# Substitutions in a nanobody against a Sulfolobaceae DUF3211 protein

Target, a DUF3211 domain-containing protein from Sulfolobaceae: MMKVEKEIKTNQDIDVVMTIFSDPAFTIPQIFPGIASIKCIEPEIFEAEGKFLAFSYKVKGRVYKGVDEVRIIYDSDRGNGILYIRKKDNNTLQIILEHDNKLTAFLGKPYVSSNLDRLAENIDEIIRLERIKRKI

Starting nanobody, numbered sequentially along the chain: QVQLVESGGGMVQPGGSLRLSCAASGFTENIVLSSWVRRAPGKGPEWVSTIFRDGSETSYADSVKGRFTISRDNAKNTLYLQMNSLKPEDTALYYCATLSEVKYRPYEHWGQGTQVTVSS

A model of the two together, with the target as the first chain:
């Protein structure tokens, strides 16, 4: 099983950050490798398609919202997993991705790590633009 | 910009051996992993093997474990695939692929492929 995690410091309102990350249409393309499309069947249920290396993949999942944690449980034809988005404190977001398929975890890890590093580097600007788009 | 050129393909009898090479040029310093992928006639791409640049791990498809060995020479920017005990089902166009990371973005690069044909 793969586990990739990142702590991200932000000057943005952490509760607003958590709200934005609870939307799979934002979160999944930011983190999963090579997402080409995503649609929400219900606000908390999504289907997405992506590609990396020679692997085309389809994923479906459900968002579970808690007080200080958003959990996205997903199934795919390339393995299953859980994405955790946690409020660690007022300035720190923790993102953890666990994936059970050993091969696709091994091959996908560099993509996810690179995506998380990009989020960490650009989090304040990304969130600022999302707040404008969502009028929050 | 990474350019990849494969070589070493050819025709071989079952049980034979071949060694594929993939020479990388351009901005190779950002490569984080390298892979071999093959495409048999009428089929989609099949992942064969991957090696990380830092040498931390290698991995193989079940169909080639114990027969194929991936390796690299960082000084020459060259990736290798040693193929032993070849079978007719190994017949395919073999591609070299790399993943680079630039400014926190992943980029894939692919070669044009080298043909391996295993037949009596």
């Amino acid at each position: 099983m793969m586990k990739v995690e990142k702590e991200i410091k932000t000057n943005q309102d952490i509760d607003v950050v958590m709200t934005i990350f609870s939307d799979p249409a934002f979160t999944i393309p930011q983190i999963f490798p090579g997402i080409a499309s995503i649609k929400c069947i219900e606000p908390e249920i999504f289907e997405a398609e992506g590609k990396f290396l020679a692997f085309s993949y389809k994923v479906k999942g459900r968002v579970y919202k808690g007080v200080d944690e958003v959990r996205i449980i997903y199934d795919s034809d390339r393995g299953n997993g859980i994405l955790y988005i946690r409020k660690k404190d007022n300035n720190t977001l923790q993102i953890i991705l666990e994936h059970d398929n050993k091969l696709t975890a091994f091959l996908g890890k560099p993509y996810v790590s690179s995506n998380l590093d990009r989020l960490a580097e650009n989090i304040d600007e990304i969130i600022r633009l999302e707040r404008i788009k969502r009028k929050i | 910009q990474v350019q990849l050129v494969e070589s070493g393909g050819g025709m071989v009898q079952p049980g034979g051996s071949l060694r594929l090479s993939c020479a990388a040029s351009g901005f190779t310093e950002n490569i984080v992993l390298s892979s071999w992928v093959r495409r048999a006639p009428g089929k989609g791409p099949e992942w064969v093997s991957t090696i990380f640049r830092d040498g931390s791990e290698t991995s193989y498809a079940d169909s080639v474990k114990g027969r194929f060995t991936i390796s690299r020479d960082n000084a020459k920017n060259t990736l290798y695939l040693q193929m032993n005990s070849l079978k007719p089902e190994d017949t395919a166009l073999y591609y070299c692929a790399t993943l680079s990371e630039v400014k926190y973005r992943p980029y894939e690069h692919w070669g044009q492929g080298t043909q391996v044909t295993v037949s009596s």

The structures and binding effects described here may be plausible, but all are computed rather than measured.

## Design 1: Y104→R

Y104, in the nanobody's CDR3, lies against the target's D117, R118 and E121, and its backbone hydrogen-bonds to the target's S114. Replacing it with arginine is predicted to weaken binding greatly. No reliable pose emerges. Although arginine could pair with the two acids, it may be repelled by R118 or lack the flat surface that tyrosine offers. The starting nanobody remains the working design.

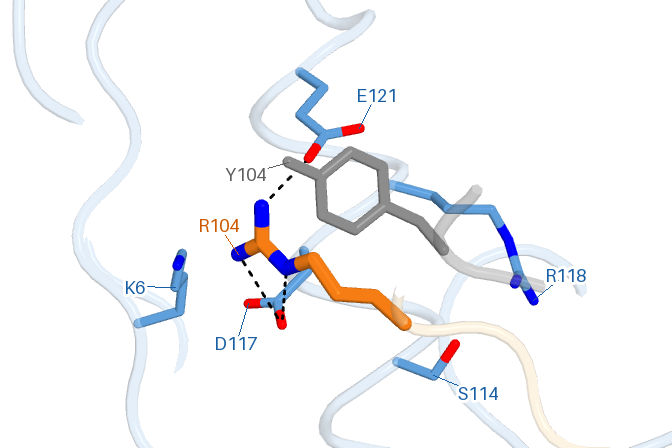
Y104→R, with the old side chain in gray, the new one in orange, and target residues K6, S114, D117, R118 and E121 in blue. Here and below, any dashes link polar atoms that lie close in one sampled model; some don't hold up in repeat predictions, and the text doesn't count them.

## Design 2: E108→S

Serine replaces E108, a CDR3 residue that touches the target's L53 and Y111 and hydrogen-bonds to both, reaching L53 at its backbone. Computed binding goes down sharply, and the nanobody's placement becomes uncertain. Serine is probably too short to bridge the two partners.

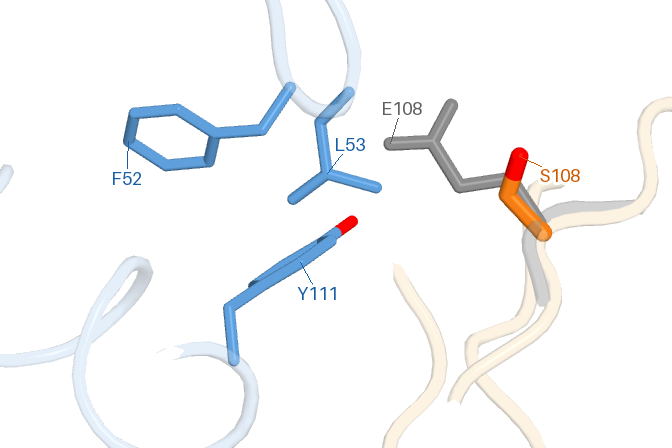
E108→S, overlaid on the earlier pose beside target residues F52, L53 and Y111.

## Design 3: Y104→K

Lysine takes the place of the nanobody tyrosine that rests on the target's D117, R118 and E121. This design is predicted to bind more weakly and has no dependable pose. The loss is smaller than with arginine, but both results suggest that positive charge does not make up for the ring's packing.

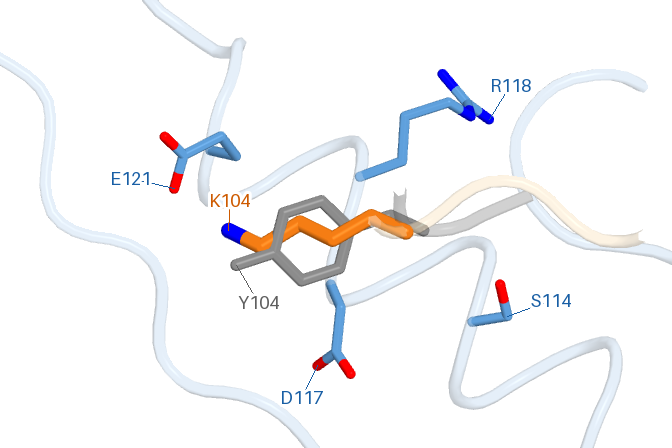
Y104→K, overlaid on the earlier pose with target residues S114, D117, R118 and E121.

## Design 4: L33→Q

L33 in CDR1, which only grazes the target's P110, becomes glutamine. The substitution is predicted to strengthen binding and enters the working design.

Q33 makes only glancing contact with the target's L53, L107, P110 and Y111. Elsewhere, nanobody framework residues V37 and W47 gain contact with the target's L53, while the nanobody's R105 trades its backbone hydrogen bond to S114 for packing against R118. The benefit may come from these adjustments, since the contacts of Q33 explain little.

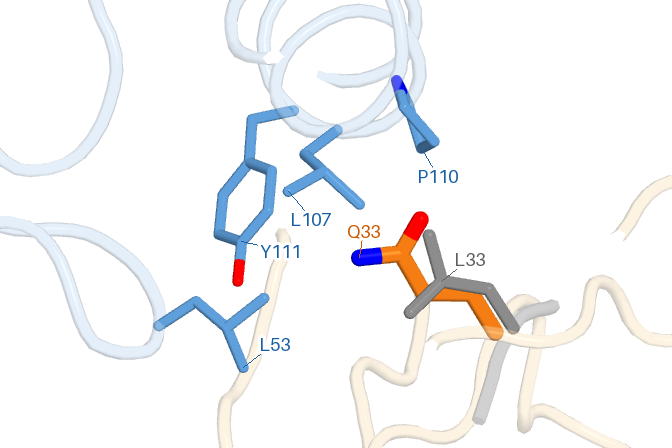
L33→Q among target residues L53, L107, P110 and Y111.

## Design 5: S35→F and T50→E

S35 in CDR1, which touches the target's L53, becomes phenylalanine, and T50 in CDR2, which touches the target's L107, becomes glutamate. Together they are predicted to destabilize the complex severely, leaving no well-defined arrangement. The ring may crowd a tight space, or the carboxylate may be buried against nonpolar surface. Either substitution could be responsible.

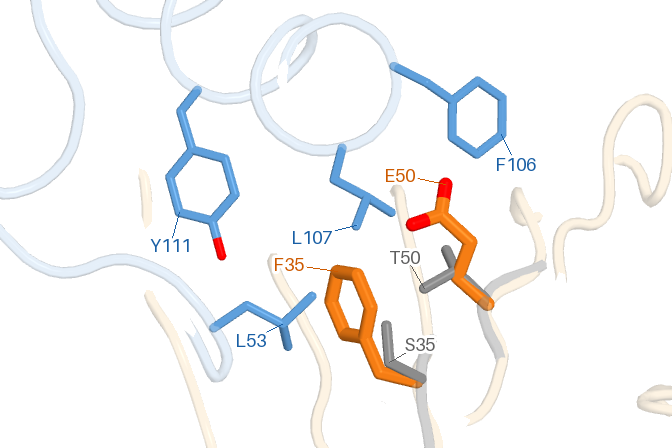
S35→F and T50→E, overlaid on the earlier pose near target residues L53, F106, L107 and Y111.

## Design 6: Y104→E

This design puts glutamate where the nanobody's Y104 covers the target's D117, R118 and E121. Predicted binding is much weaker, and the complex cannot be modelled with confidence. The aromatic packing is presumably lost again, and the two target acids may repel the new charge.

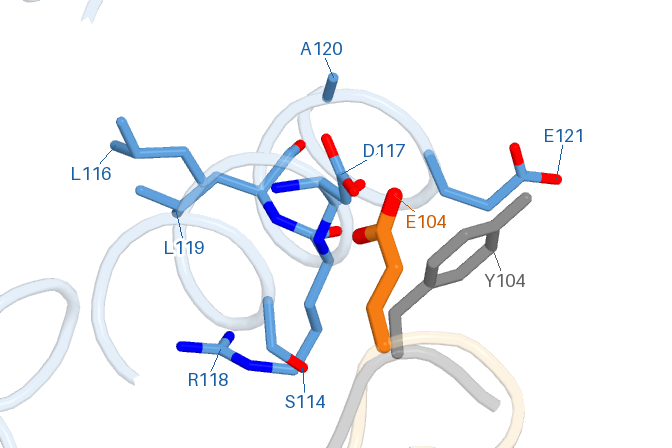
Y104→E, overlaid on the earlier pose with target residues including S114, D117, R118 and E121.

## Design 7: E57→Y and Y104→H

Tyrosine replaces CDR2 residue E57, which rests on the target's F106, while histidine replaces Y104 opposite the target's D117, R118 and E121. Computed binding goes down steeply, with no trustworthy pose to inspect. Histidine's smaller, more polar ring may be a poor stand-in for tyrosine, though its effect cannot be separated from that of E57→Y.

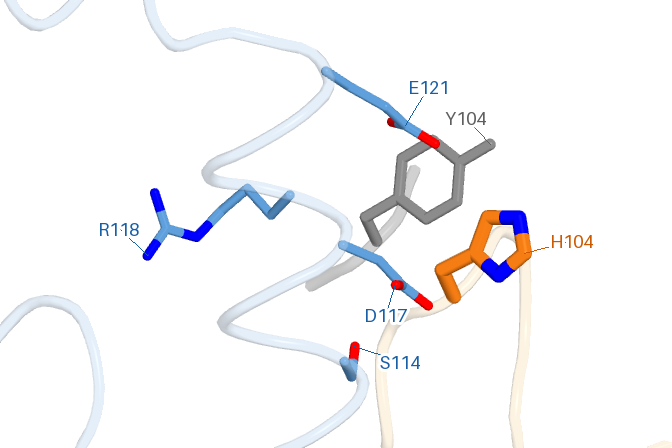
Y104→H beside target residues S114, D117, R118 and E121.

## Design 8: E57→Q

Here the nanobody's E57, next to the target's F106, changes alone to glutamine. Predicted binding is about the same, so the working design keeps glutamate. Q57 still touches F106, which suggests that this contact does not depend on a negative charge.

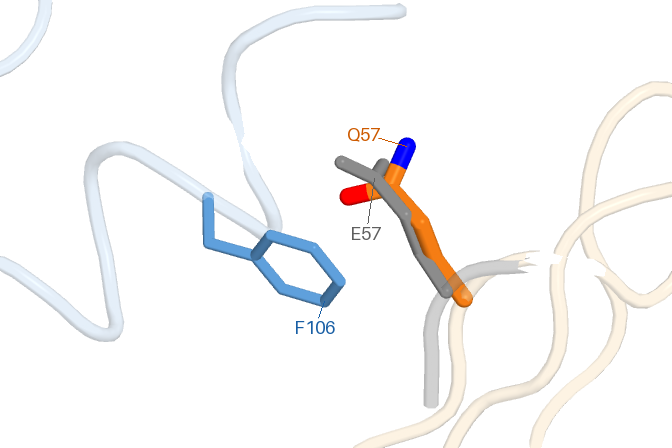
E57→Q next to target residue F106.

## Design 9: I31→K and F52→T

I31 in CDR1, which has no consistent target contact, becomes lysine. F52 in CDR2, which lies against the target's F106 and P110, becomes threonine. The resulting nanobody is predicted to bind more tightly, and both substitutions are carried forward.

K31 likewise finds no steady partner. T52 keeps the contact with F106 but loses P110, and the nanobody's T50 now reaches F106 as well. A smaller residue at 52 may let CDR2 settle around that ring, but neither substitution is tested alone, so neither can take the credit.

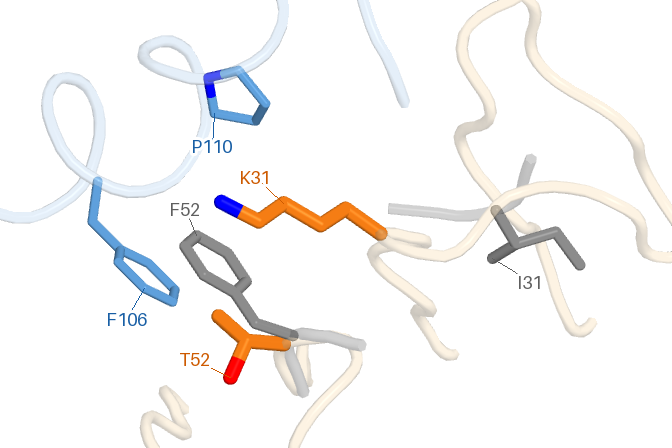
I31→K and F52→T with target residues F106 and P110.

## Design 10: Y104→F and R105→Y

Two CDR3 neighbors change. Y104, against the target's D117, R118 and E121, loses its hydroxyl, and R105, which touches R118 despite their shared positive charge, becomes tyrosine. The pair is predicted to weaken binding greatly, and no clear pose results. The hydroxyl may matter, or a ring at 105 may disturb the loop. Any benefit from removing the like charge appears to be outweighed.

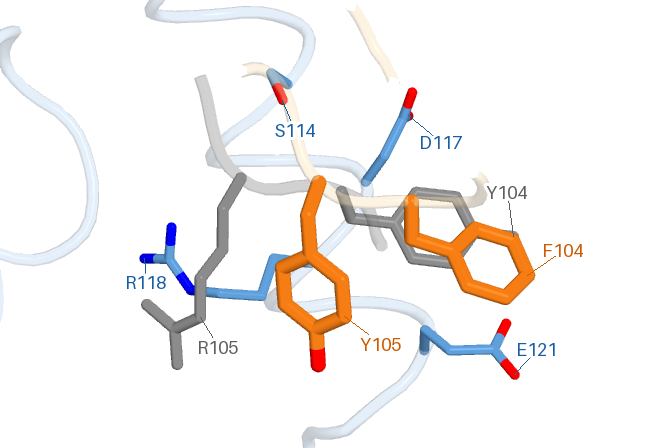
Y104→F and R105→Y, overlaid on the earlier pose with target residues S114, D117, R118 and E121.

## Design 11: Q33→F

In the working design, Q33 brushes the target's F106, L107 and P110. Substituting phenylalanine leaves computed binding essentially unchanged, and glutamine stays.

F33 packs against the target's L53, L107 and P110, while the nanobody's R105 regains its backbone hydrogen bond to S114 and stops packing against R118. Fuller hydrophobic contact brings no predicted gain here, and the contacts do not show why.

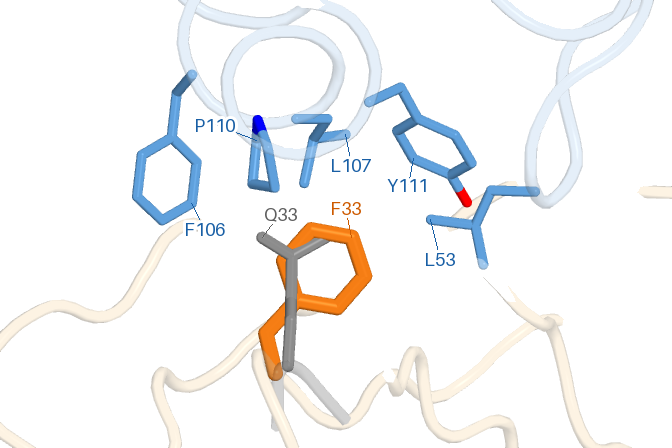
Q33→F among target residues L53, F106, L107, P110 and Y111.

## Design 12: E57→W and Y104→E

The nanobody's E57, beside the target's F106, becomes tryptophan, and its Y104, over the target's D117, R118 and E121, becomes glutamate. This design is predicted to bind far more weakly and cannot be placed reliably. Y104→E causes a large loss by itself in design 6 and could account for this one, so little can be said about tryptophan.

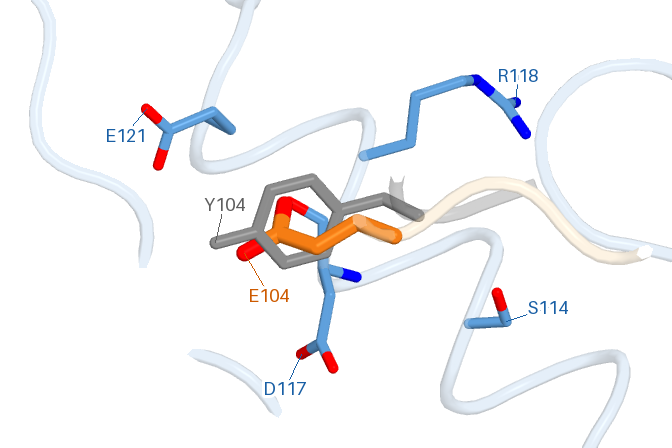
Y104→E, overlaid on the earlier pose near target residues S114, D117, R118 and E121.

## Design 13: E101→I

E101 in CDR3 touches and hydrogen-bonds to the target's S114, and its carboxylate sits near the target's D117. Changing it to isoleucine is predicted to stabilize the complex, and I101 joins the working design.

Isoleucine still packs against S114 without the hydrogen bond, and the nanobody's R105 no longer packs against the target's R118. Relief of the repulsion from D117, together with nonpolar contact, probably outweighs the lost bond.

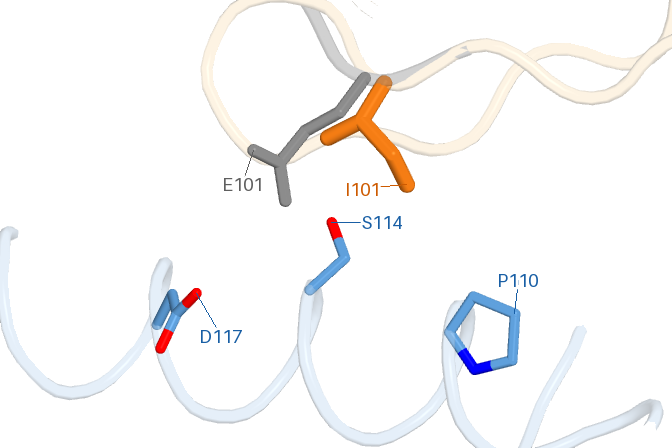
E101→I beside target residues P110, S114 and D117.

## Design 14: T52→L and E108→Y

Leucine replaces the nanobody's T52, which contacts the target's F106, and tyrosine replaces E108, which hydrogen-bonds to the target's Y111 and L53 backbone. Predicted binding is far weaker, and the geometry is unresolved. Tyrosine is unlikely to reproduce both bonds of the carboxylate, although leucine may also contribute to the loss.

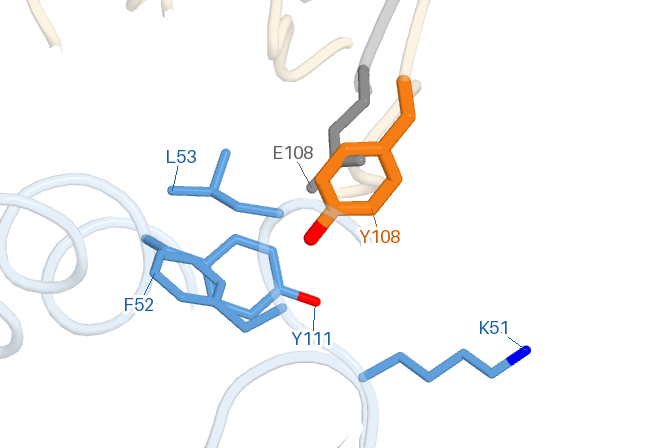
E108→Y near target residues K51, F52, L53 and Y111.

## Design 15: K103→R

K103 in CDR3 has no lasting contact with the target. With arginine in its place, computed binding holds roughly steady, and the working design retains lysine. R103 does not engage the target either, so this exchange of one positive side chain for another probably has little to act on.

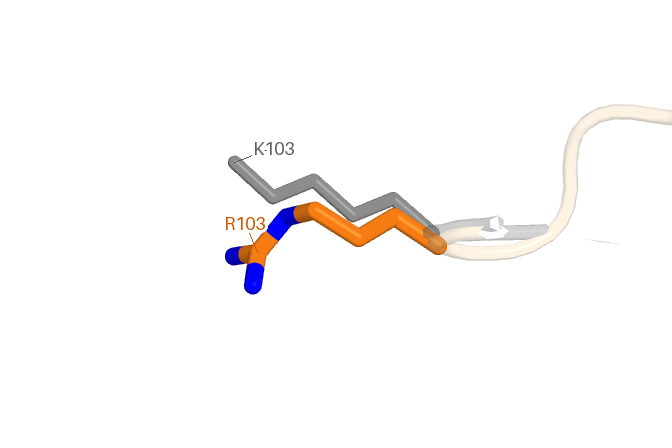
K103→R, with no target residue close enough to be drawn.

## Design 16: E108→W

Tryptophan replaces the nanobody glutamate that links the target's L53 backbone and Y111. The substitution is predicted to destabilize the complex greatly.

The nanobody shifts on the target. W108 lies against the target's L53, F106, L107 and Y111 and hydrogen-bonds to the L107 backbone, but both original bonds are gone. Nanobody residues S35 and W47 gain contact with the target's F106, and P45 with its L103. Meanwhile V32, S35 and V37 lose the target's P110, L53 and A54, respectively. The bulky ring seems to force an arrangement whose new contacts do not repay those lost.

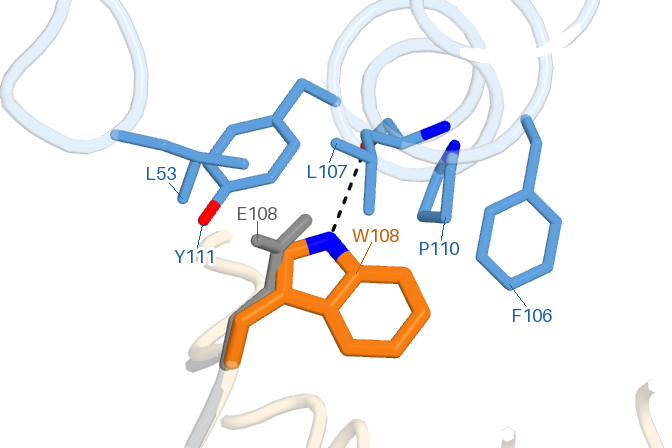
E108→W, with the old nanobody overlaid on the new pose, among target residues L53, F106, L107, P110 and Y111.

## Design 17: E108→F

The same glutamate, bonded to the target's Y111 and L53 backbone, now becomes phenylalanine. Computed binding goes down by a wide margin, and no convincing pose is found. This side chain cannot make either hydrogen bond, supporting the inference that the site needs glutamate's reach and acceptor oxygens.

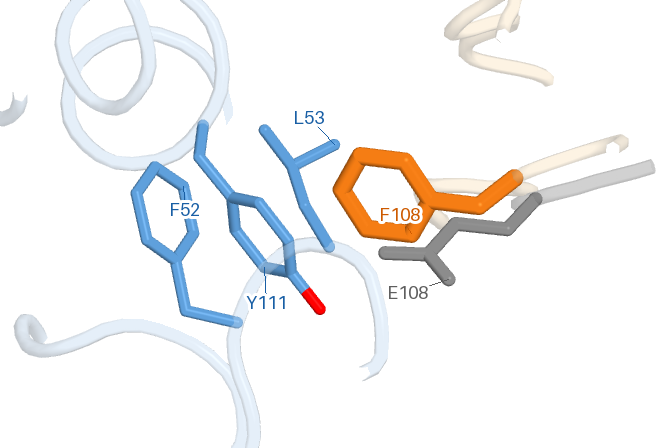
E108→F beside target residues F52, L53 and Y111.

## Design 18: I101→N

The nanobody's I101, which rests against the target's S114, becomes asparagine. This is predicted to weaken binding, so isoleucine stays. N101 hydrogen-bonds to S114 but no longer packs against it. Since both side chains are neutral, the comparison suggests that packing is worth more here than a hydrogen bond, which must compete with water.

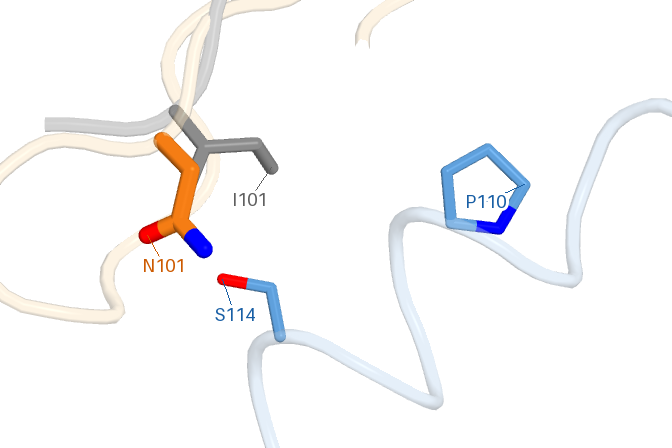
I101→N near target residues P110 and S114.

## The final design

Design 13 is the best of the series. It carries I31→K, L33→Q, F52→T and E101→I, and is predicted to bind much more tightly than the starting nanobody.

Final sequence: QVQLVESGGGMVQPGGSLRLSCAASGFTENKVQSSWVRRAPGKGPEWVSTITRDGSETSYADSVKGRFTISRDNAKNTLYLQMNSLKPEDTALYYCATLSIVKYRPYEHWGQGTQVTVSS

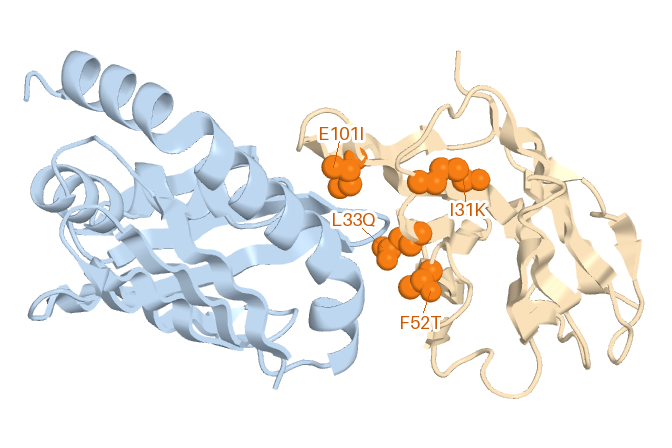
The whole final complex, with the target in pale blue, the nanobody in pale orange, and side chains that differ from the start as orange spheres.

## What this target wants from a binder

The predictions favor a binder that covers the target's largely hydrophobic surface, from L53, A54 and F55 to helical residues L103, F106, L107, P110 and Y111. On the nanobody, S35 and framework residues V37, W47 and W110 meet the L53–A54 loop. T50, T52, E57 and S59 surround the target's F106, while V32, L99 and P106 cover its P110 and Y111.

The clearest preferences lie in CDR3. The predictions favor glutamate at 108, bonded to the target's L53 backbone and Y111, and tyrosine at 104, lying across the charged stretch of helix. At 101 they favor nonpolar isoleucine over glutamate or asparagine. There is more freedom elsewhere in the nanobody: glutamine or phenylalanine serves at 33, glutamate or glutamine at 57, and lysine or arginine at 103. Threonine at 52 and lysine at 31 are favored as a pair.

The changes to avoid, by these predictions, are a charged residue at 104, serine or an aromatic ring at 108, and the combinations S35→F with T50→E and Y104→F with R105→Y.